A phenylalanine, sharing a strand with a nearby tryptophan, marks this site on small ribosomal subunit protein bS6m from Sordariomycetes. The binder is an antibody Fv. Every structure and binding effect here is computed, not measured.

Target: MLYEIIGIARPGNIAEIKELVLTAGQLVLRNGGVIRDISNWGVFLLPSPISKHQVRHRRGHYFVMRYDAGVQAHAIVRDNLAIDPRILRSTGVKLGNGKLDNLSKFGKIPWRSLE

Starting design: VH: QITLKESGPTLVKPTQTLTLTCTFSGFSLSTSPVLVSWIRQPPGKALEWLALIVGYMDYPNNPSLKSRLTVTKDTSKNQVVLTMTNMDPVDTATYYCARLSPDMYAEYWGQGTLVTVSS VL: DIQMTQSPSSLSTSVGDRVTITCRASQGIDDFVAWYQQKPGKAPKLLIYEASTLQSGVASRFSGSGSGTDFTFTISSLQPEDVATYFCQQYYKVPYTFGQGTKLEIK

A model of the two together, with the target as the first chain:
Amino acid sequence: MLYEIIGIARPGNIAEIKELVLTAGQLVLRNGGVIRDISNWGVFLLPSPISKHQVRHRRGHYFVMRYDAGVQAHAIVRDNLAIDPRILRSTGVKLGNGKLDNLSKFGKIPWRSLE
Amino acid sequence: QITLKESGPTLVKPTQTLTLTCTFSGFSLSTSPVLVSWIRQPPGKALEWLALIVGYMDYPNNPSLKSRLTVTKDTSKNQVVLTMTNMDPVDTATYYCARLSPDMYAEYWGQGTLVTVSS
Amino acid sequence: DIQMTQSPSSLSTSVGDRVTITCRASQGIDDFVAWYQQKPGKAPKLLIYEASTLQSGVASRFSGSGSGTDFTFTISSLQPEDVATYFCQQYYKVPYTFGQGTKLEIK
Repeated sequence: MLYEIIGIARPGNIAEIKELVLTAGQLVLRNGGVIRDISNWGVFLLPSPISKHQVRHRRGHYFVMRYDAGVQAHAIVRDNLAIDPRILRSTGVKLGNGKLDNLSKFGKIPWRSLE
Repeated sequence: QITLKESGPTLVKPTQTLTLTCTFSGFSLSTSPVLVSWIRQPPGKALEWLALIVGYMDYPNNPSLKSRLTVTKDTSKNQVVLTMTNMDPVDTATYYCARLSPDMYAEYWGQGTLVTVSS
Repeated sequence: DIQMTQSPSSLSTSVGDRVTITCRASQGIDDFVAWYQQKPGKAPKLLIYEASTLQSGVASRFSGSGSGTDFTFTISSLQPEDVATYFCQQYYKVPYTFGQGTKLEIK
């Protein structure tokens, strides 16, 4: 199945973002998945403040990962991100209906990092 | 230049579902962050925020309308779609879509579309 | 929800006059305030963001100030083309909310 995770990390350290997506990508691969895309969306004002570990955040660094995985592999990745102290919020979405023609539109490059 | 255009029916009967489409030009929803809001304005009244999409993530819609609103994306058509169920005459308004800056203020607005709800 | 109370509801004044419109938030919202101009039959146009930053292409006679809960929008010298309704908006947190508007007319 094709999944998309949107993550919001605490801002200010691009190395943390690269490490987060690298670790999550390795979890996908170890669990038999395939990486389709990794995108760095940049820093945005949060629609509402998020407090985490006694720090109130107004901005977040958004990144997006798209990958093919089984349900269990997706759950492992989602749960790993949910407990990471560098992540302010993350949301997983199942893309398309899983038919081959929908998957063929997502490109062939495993991922890249944008700064 | 970035432009937005709302499209959909101008007349809806009570209890029907409204579907409005916002079509973007000058940037691509497939290669750029989606920062879109839906806003409405009843005739002669204040603007009312309806919904927000940041990236592919739906943030909470207006809480008073939450159960009636769905916002979806069609990146292949460069469109964002608002669906609002159980329309009532009080929902008569001009509906706008807007593109937000990364700091969440509305930089670009569509021209708006008036939706009248009457039997 | 954060209430934005805008004052006055309407204002009639002369070309060249200084115009002042205020907006008060029901809680602290730092400087996350935008001001919009809306002419009849048109979509709103952004004038000011971050309480005081002028949007590109907007005339310098428009200005804004304030932080926390009390915000002011000023037109230093009213021009005929400034006849419109003006709205403040908070974007500190969802749901985003607007003031009820100020109709500005020329005598």

Numbering is sequential along each chain. Binder residues carry VH or VL; all others are the target's. Each trial modifies the reference, the best design so far, and its replacements carry forward only if predicted binding improves.

Problem. VH S32 grazes W41, and VH M57 rests on I6 and I8. Do VH S32G and VH M57Y leave binding intact?

Solution. Yes, and predicted binding improves, making this the reference. VH G32 still grazes W41. VH Y57 adds packing against Y62, R89 and T91, and hydrogen bonds to the I6 and T91 backbones. Its ring and hydroxyl may help, but neither replacement is tested alone.

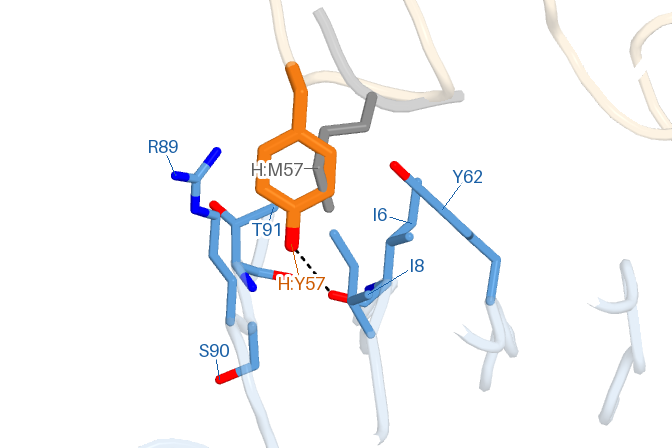
VH M57Y, old side chain gray and new orange, with target I6, I8, Y62 and T91 in blue. In every panel, a dashed line is a polar contact in that particular model; only those that persist from model to model count as bonds in the text.

Problem. Consider VH G32A with VH Y59F, where the glycine skims W41 and the tyrosine lies against P47. Does this raise, lower or preserve binding?

Solution. It lowers predicted binding. VH A32 has no lasting contact, while VH F59 keeps P47. The pose moves, but the contacts offer no clear cause.

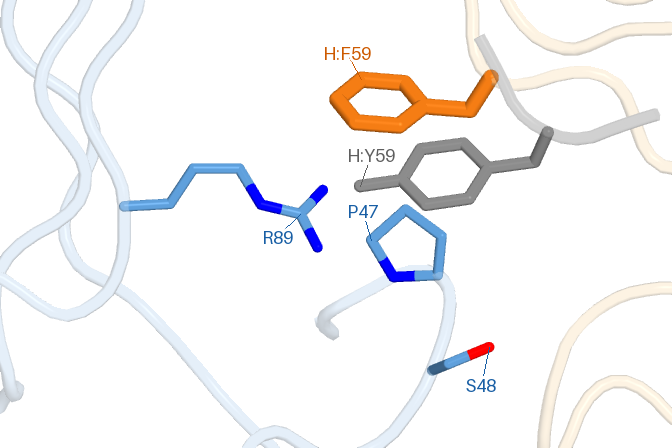
VH Y59F near P47, S48 and R89.

Problem. VH V54 touches F44 and Y62; VH P102 touches F44 and shares a backbone hydrogen bond with L45. Does the variant with VH V54I and VH P102R lose affinity?

Solution. No, it gains predicted affinity and becomes the reference. In a shifted pose, VH I54 meets P47 and Y62. VH R102 keeps the proline's contacts and hydrogen bonds to the W41 backbone, plausibly securing that strand further.

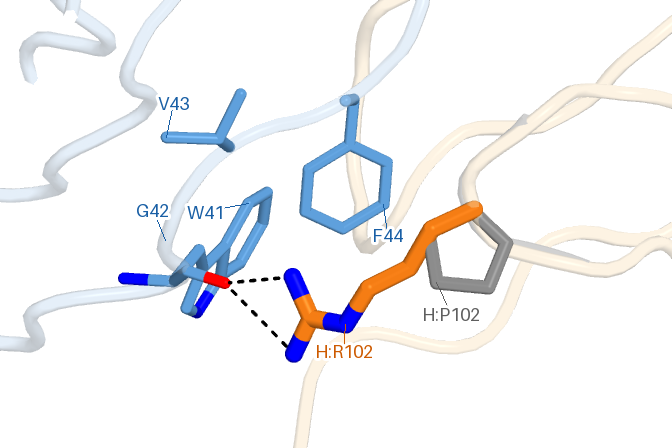
VH P102R beside W41 through F44, with the old binder laid onto the new pose.

Problem. VH Y57 now contacts I6, V93, L95 and I109, and VH D58 contacts W111. Is VH Y57N with VH D58L worth synthesizing for tighter binding?

Solution. Probably not; modelled binding looks unchanged, so the reference stays. VH N57 touches I6 and hydrogen bonds to T91, while VH L58 loses W111. New contacts from VH Y56 to E4 and L95 may compensate.

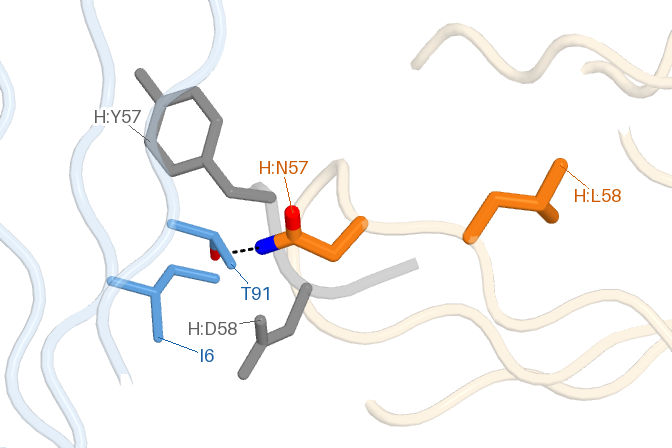
VH Y57N and VH D58L with I6 and T91, old binder superposed on the new pose.

Problem. VH Y57I replaces the same ring on I6 and its neighbours, and VH Y59S replaces one now lacking stable contact. Is binding better or worse than the reference's?

Solution. Neither; predicted binding is about equal. VH I57 keeps only V93, VH S59 stays unengaged, and VH I54 picks up W41. Neither ring appears essential.

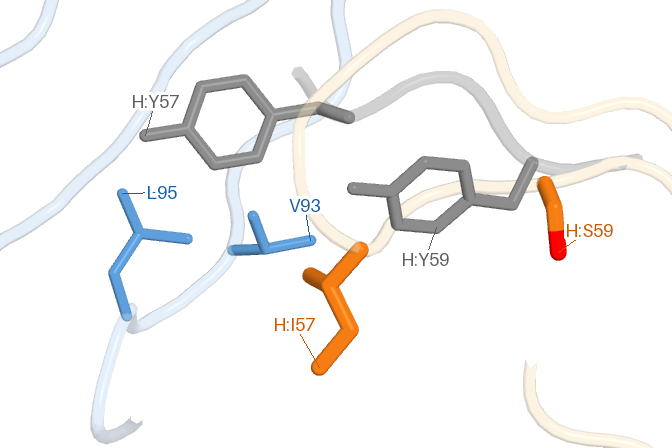
VH Y57I and VH Y59S with V93 and L95, old binder superposed on the new pose.

Problem. VH I54 sits against P47 and Y62, and VH Y57 covers the patch around I6. Do the reversions VH I54V and VH Y57M leave binding intact?

Solution. Yes, essentially untouched in the prediction. VH V54 keeps Y62, VH M57 meets I6, I8 and T91, and VH Y59 reaches P47 and R89. This hints that the earlier gains owe more to VH R102 and perhaps VH G32.

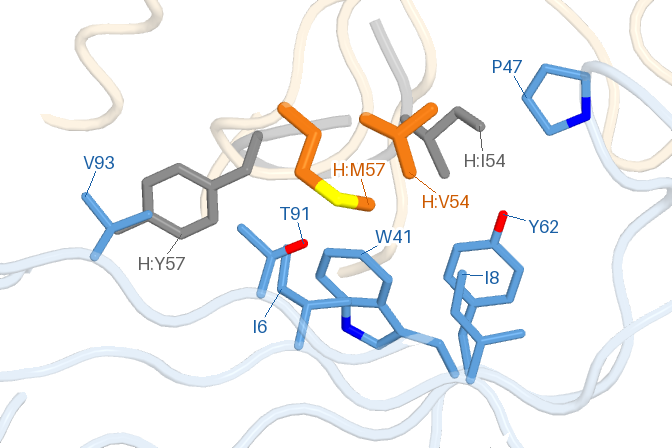
VH Y57M and VH I54V among I6, I8, P47 and Y62.

Problem. Consider VH L35M, at a contact with F44, and VH Y59I, at a position without a steady partner. Does binding rise, fall or hold?

Solution. It is predicted to hold. VH M35 still meets F44, and VH I59 remains free. Either nonpolar side chain at VH 35 seems able to cover the F44 ring.

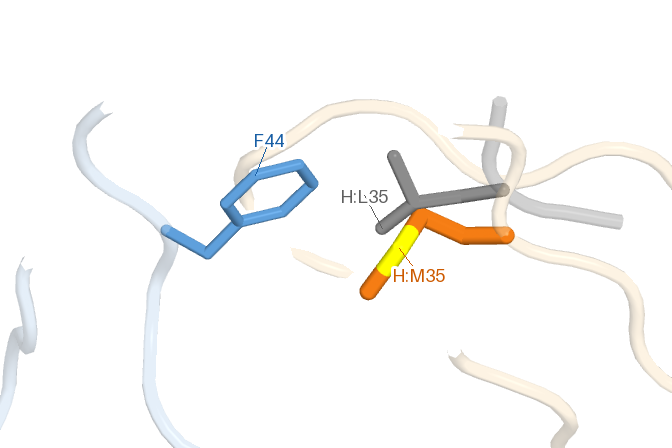
VH L35M beside F44.

Problem. VH Y56 leans on R66; VL V94 touches P47 and hydrogen bonds through its backbone to P47 and S48. Do VH Y56F and VL V94I cost affinity?

Solution. No, computed affinity is preserved. VH F56 moves to L95, N102 and L103. VL I94 retains the valine's contacts, probably because backbone bonds can survive a small side-chain change.

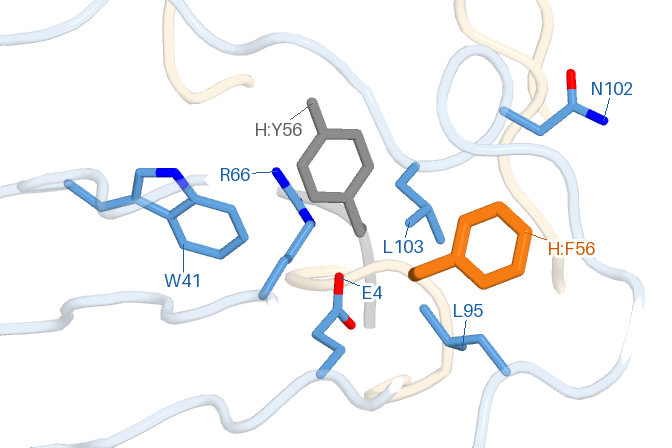
VH Y56F among R66, L95, N102 and L103.

Problem. VH M104 nestles against L45 and P47, while VL Y96 brushes L46 and P47. Is VH M104D with VL Y96N worth making for tighter binding?

Solution. No, it is predicted to bind far worse. VH D104 only skims L45, VL N96 disengages, and VL V94 loses its S48 bond. Putting a charge against nonpolar residues is a likely cost, though losing the tyrosine may also matter.

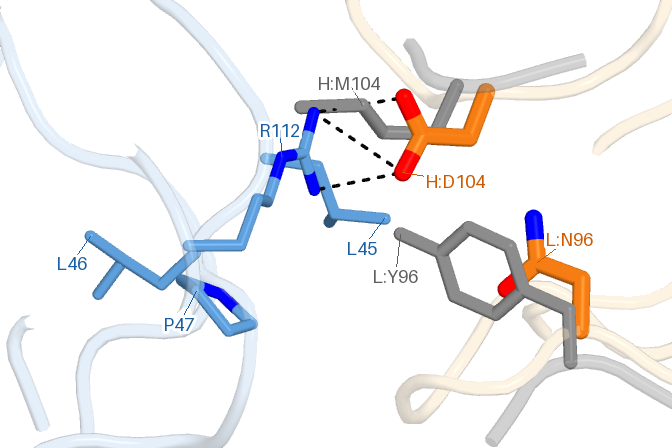
VH M104D and VL Y96N near L45, L46 and P47.

Problem. VH P33 rests on W41 and F44, and VH D58 on W111; VH Y59 and VH N61 lack steady partners. With VH P33L, VH D58I, VH Y59F and VH N61Q, does the Fv bind the target better or worse than the reference does?

Solution. Worse, as modelled. VH L33 keeps both aromatic partners, and the other three make no lasting contact. Proline's rigidity may help shape CDR-H1, but this trial cannot separate the causes.

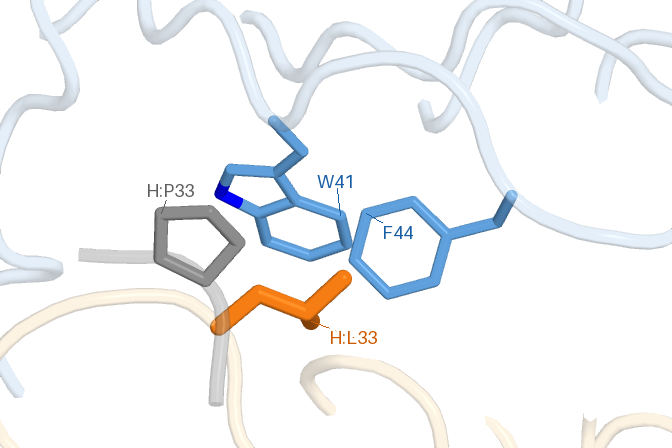
VH P33L against W41 and F44.

Problem. VH Y57 occupies the I6 patch; VL Y92 touches P49 and R58 and hydrogen bonds to R56 and R58. Do VH Y57W and VL Y92F leave binding intact?

Solution. Yes, predicted binding is essentially the same. VH W57 spreads over I6, I8, Y62 and R89 through T91, while VL F92 keeps R58 but loses P49 and the R56 bond. Gains and losses may cancel.

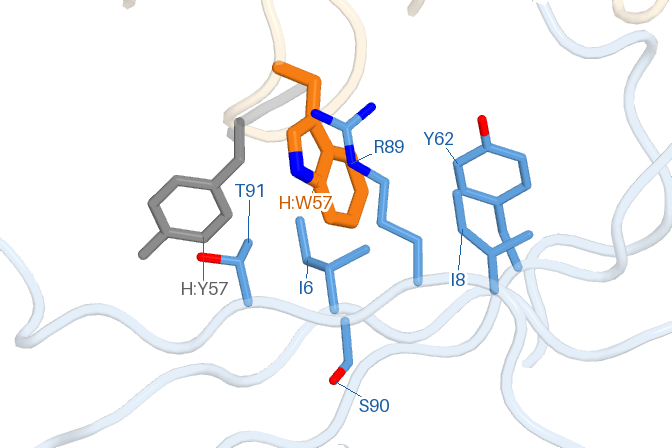
VH Y57W with I6, I8, Y62 and R89, old binder superposed on the new pose.

Problem. Consider VH I54R, at the contact with P47 and Y62, and VH Y56G, which removes the ring touching R66. Is binding raised, lowered or preserved?

Solution. Lowered, by prediction. VH R54 meets W41 and hydrogen bonds to Y62, VH G56 has no stable partner, and VL V94 loses its S48 bond. A long, charged side chain may fit poorly here, although the glycine could contribute.

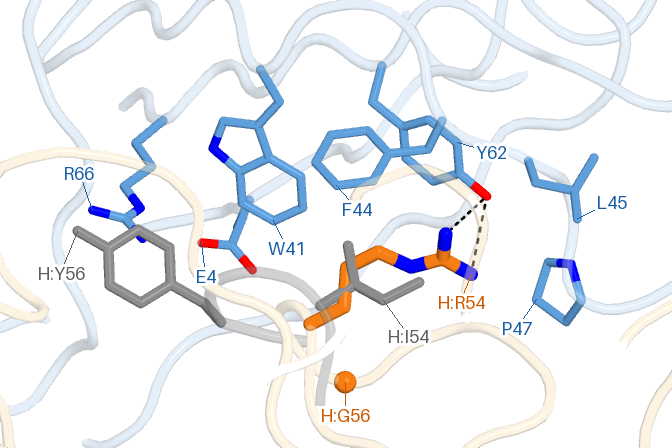
VH I54R and VH Y56G among W41, P47, Y62 and R66.

Problem. VL F32 lies on L45, and VH Y57 on the I6 patch. Does combining VH Y57W with VL F32I lose affinity?

Solution. No, expected affinity is preserved. VH W57 covers I6, I8, R89 and T91. VL I32 still reaches L45, suggesting that this nonpolar contact needs no ring.

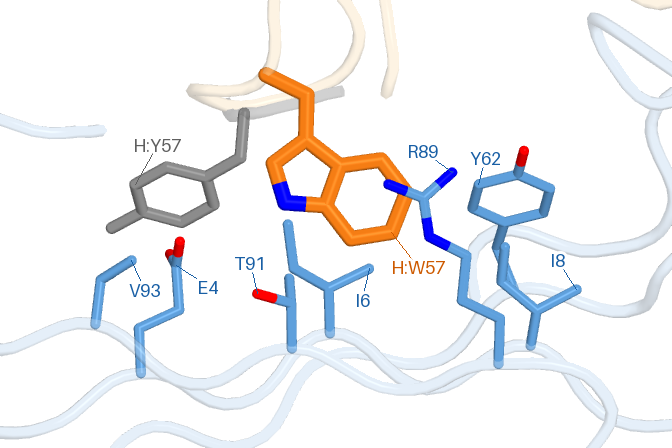
VH Y57W near I6, I8, R89 and T91.

Problem. VH P33 touches W41 and F44, VH R102 holds the W41 to L45 strand, VH D103 forms a salt bridge with R59, and VH M104 covers L45 and P47. Is a variant with VH P33V, VH R102D, VH D103I and VH M104L worth synthesizing?

Solution. No, predicted binding is far worse. VH V33 meets F44 and F106, and VH I103 meets L45, but VH D102 and VH L104 make only glancing contact. Losing CDR-H3's backbone bonds and salt bridge probably outweighs new VL bonds to R56 and P47.

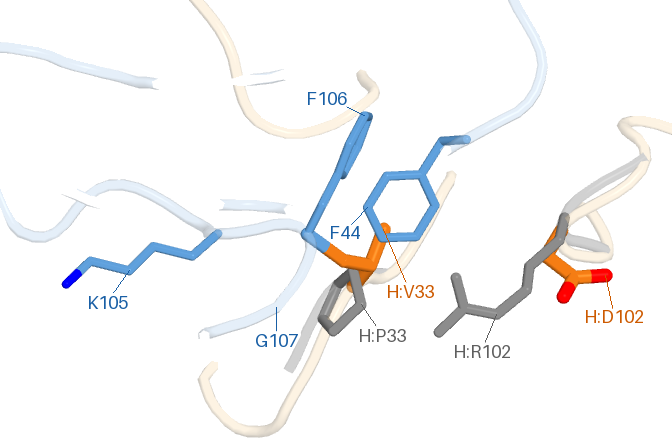
VH P33V and VH R102D with F44 and F106, old binder superposed on the new pose.

Problem. VH Y56 touches R66, VL F32 touches L45, VL K93 touches S48, and VL D31 has no regular partner. Do VH Y56G, VL D31K, VL F32Y and VL K93S leave the Fv binding the target better or worse than the reference does?

Solution. Better in the prediction, and this becomes the reference. VL S93 hydrogen bonds to S48, VL Y32 keeps L45, and VL Y96 settles onto P47. VH G56 and VL K31 are unengaged. The small serine may let CDR-L3 fit more closely, but no single replacement can take credit.

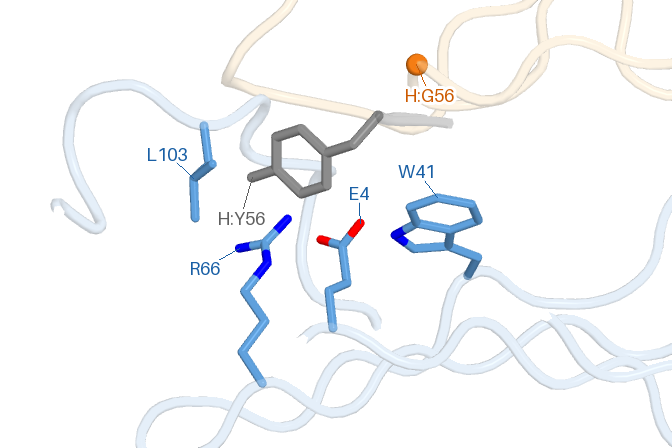
VH Y56G near E4, W41, R66 and L103.

Problem. VH T31 shares a backbone hydrogen bond with G107. VH P33 touches W41, F44 and F106, VH L35 touches F44, and VH I54 touches Y62. Do VH T31D, VH P33M, VH L35M and VH I54R leave binding intact?

Solution. No, predicted binding is severely impaired. No reliable pose emerges, so the new contacts and the cause are unknown.

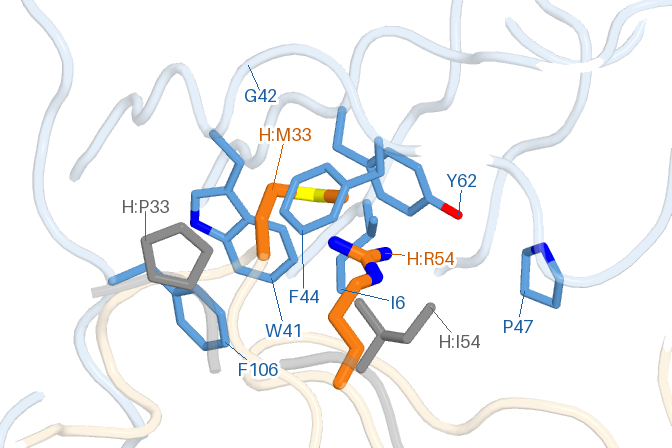
VH P33M and VH I54R with W41, F44 and Y62, laid onto the earlier design's pose.

The best design carries VH S32G, VH V54I, VH Y56G, VH M57Y, VH P102R, VL D31K, VL F32Y and VL K93S. It is predicted to bind far better than the start, with a moderately confident interface.

Final design: VH: QITLKESGPTLVKPTQTLTLTCTFSGFSLSTGPVLVSWIRQPPGKALEWLALIIGGYDYPNNPSLKSRLTVTKDTSKNQVVLTMTNMDPVDTATYYCARLSRDMYAEYWGQGTLVTVSS VL: DIQMTQSPSSLSTSVGDRVTITCRASQGIDKYVAWYQQKPGKAPKLLIYEASTLQSGVASRFSGSGSGTDFTFTISSLQPEDVATYFCQQYYSVPYTFGQGTKLEIK

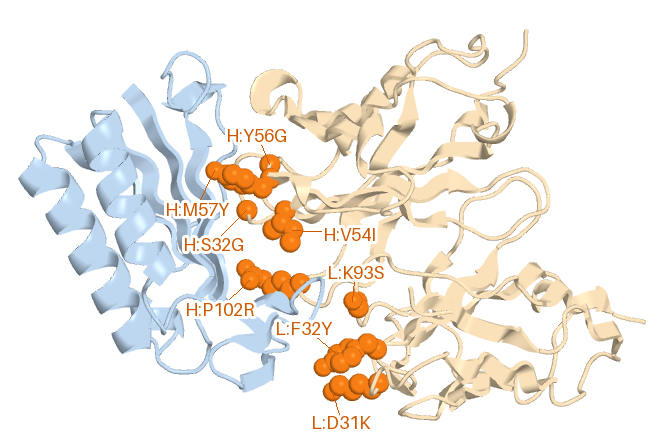
The final complex, target pale blue and binder pale orange, with changed side chains as orange spheres.

The predictions favor a binder that grips W41 through S48. VH R102 and VL V94 supply backbone hydrogen bonds, supported by a small polar VL S93 at S48 and an acidic VH D103 at R59. Nonpolar surfaces at VH 33, VH 35, VH 54, VH 104 and VL 32 cover W41, F44, L45, P47 and Y62, while VH 57 accepts varied side chains. Judging from combined replacements, the changes to avoid are aspartate at VH 102 or VH 104, arginine at VH 54, and loss of VH P33.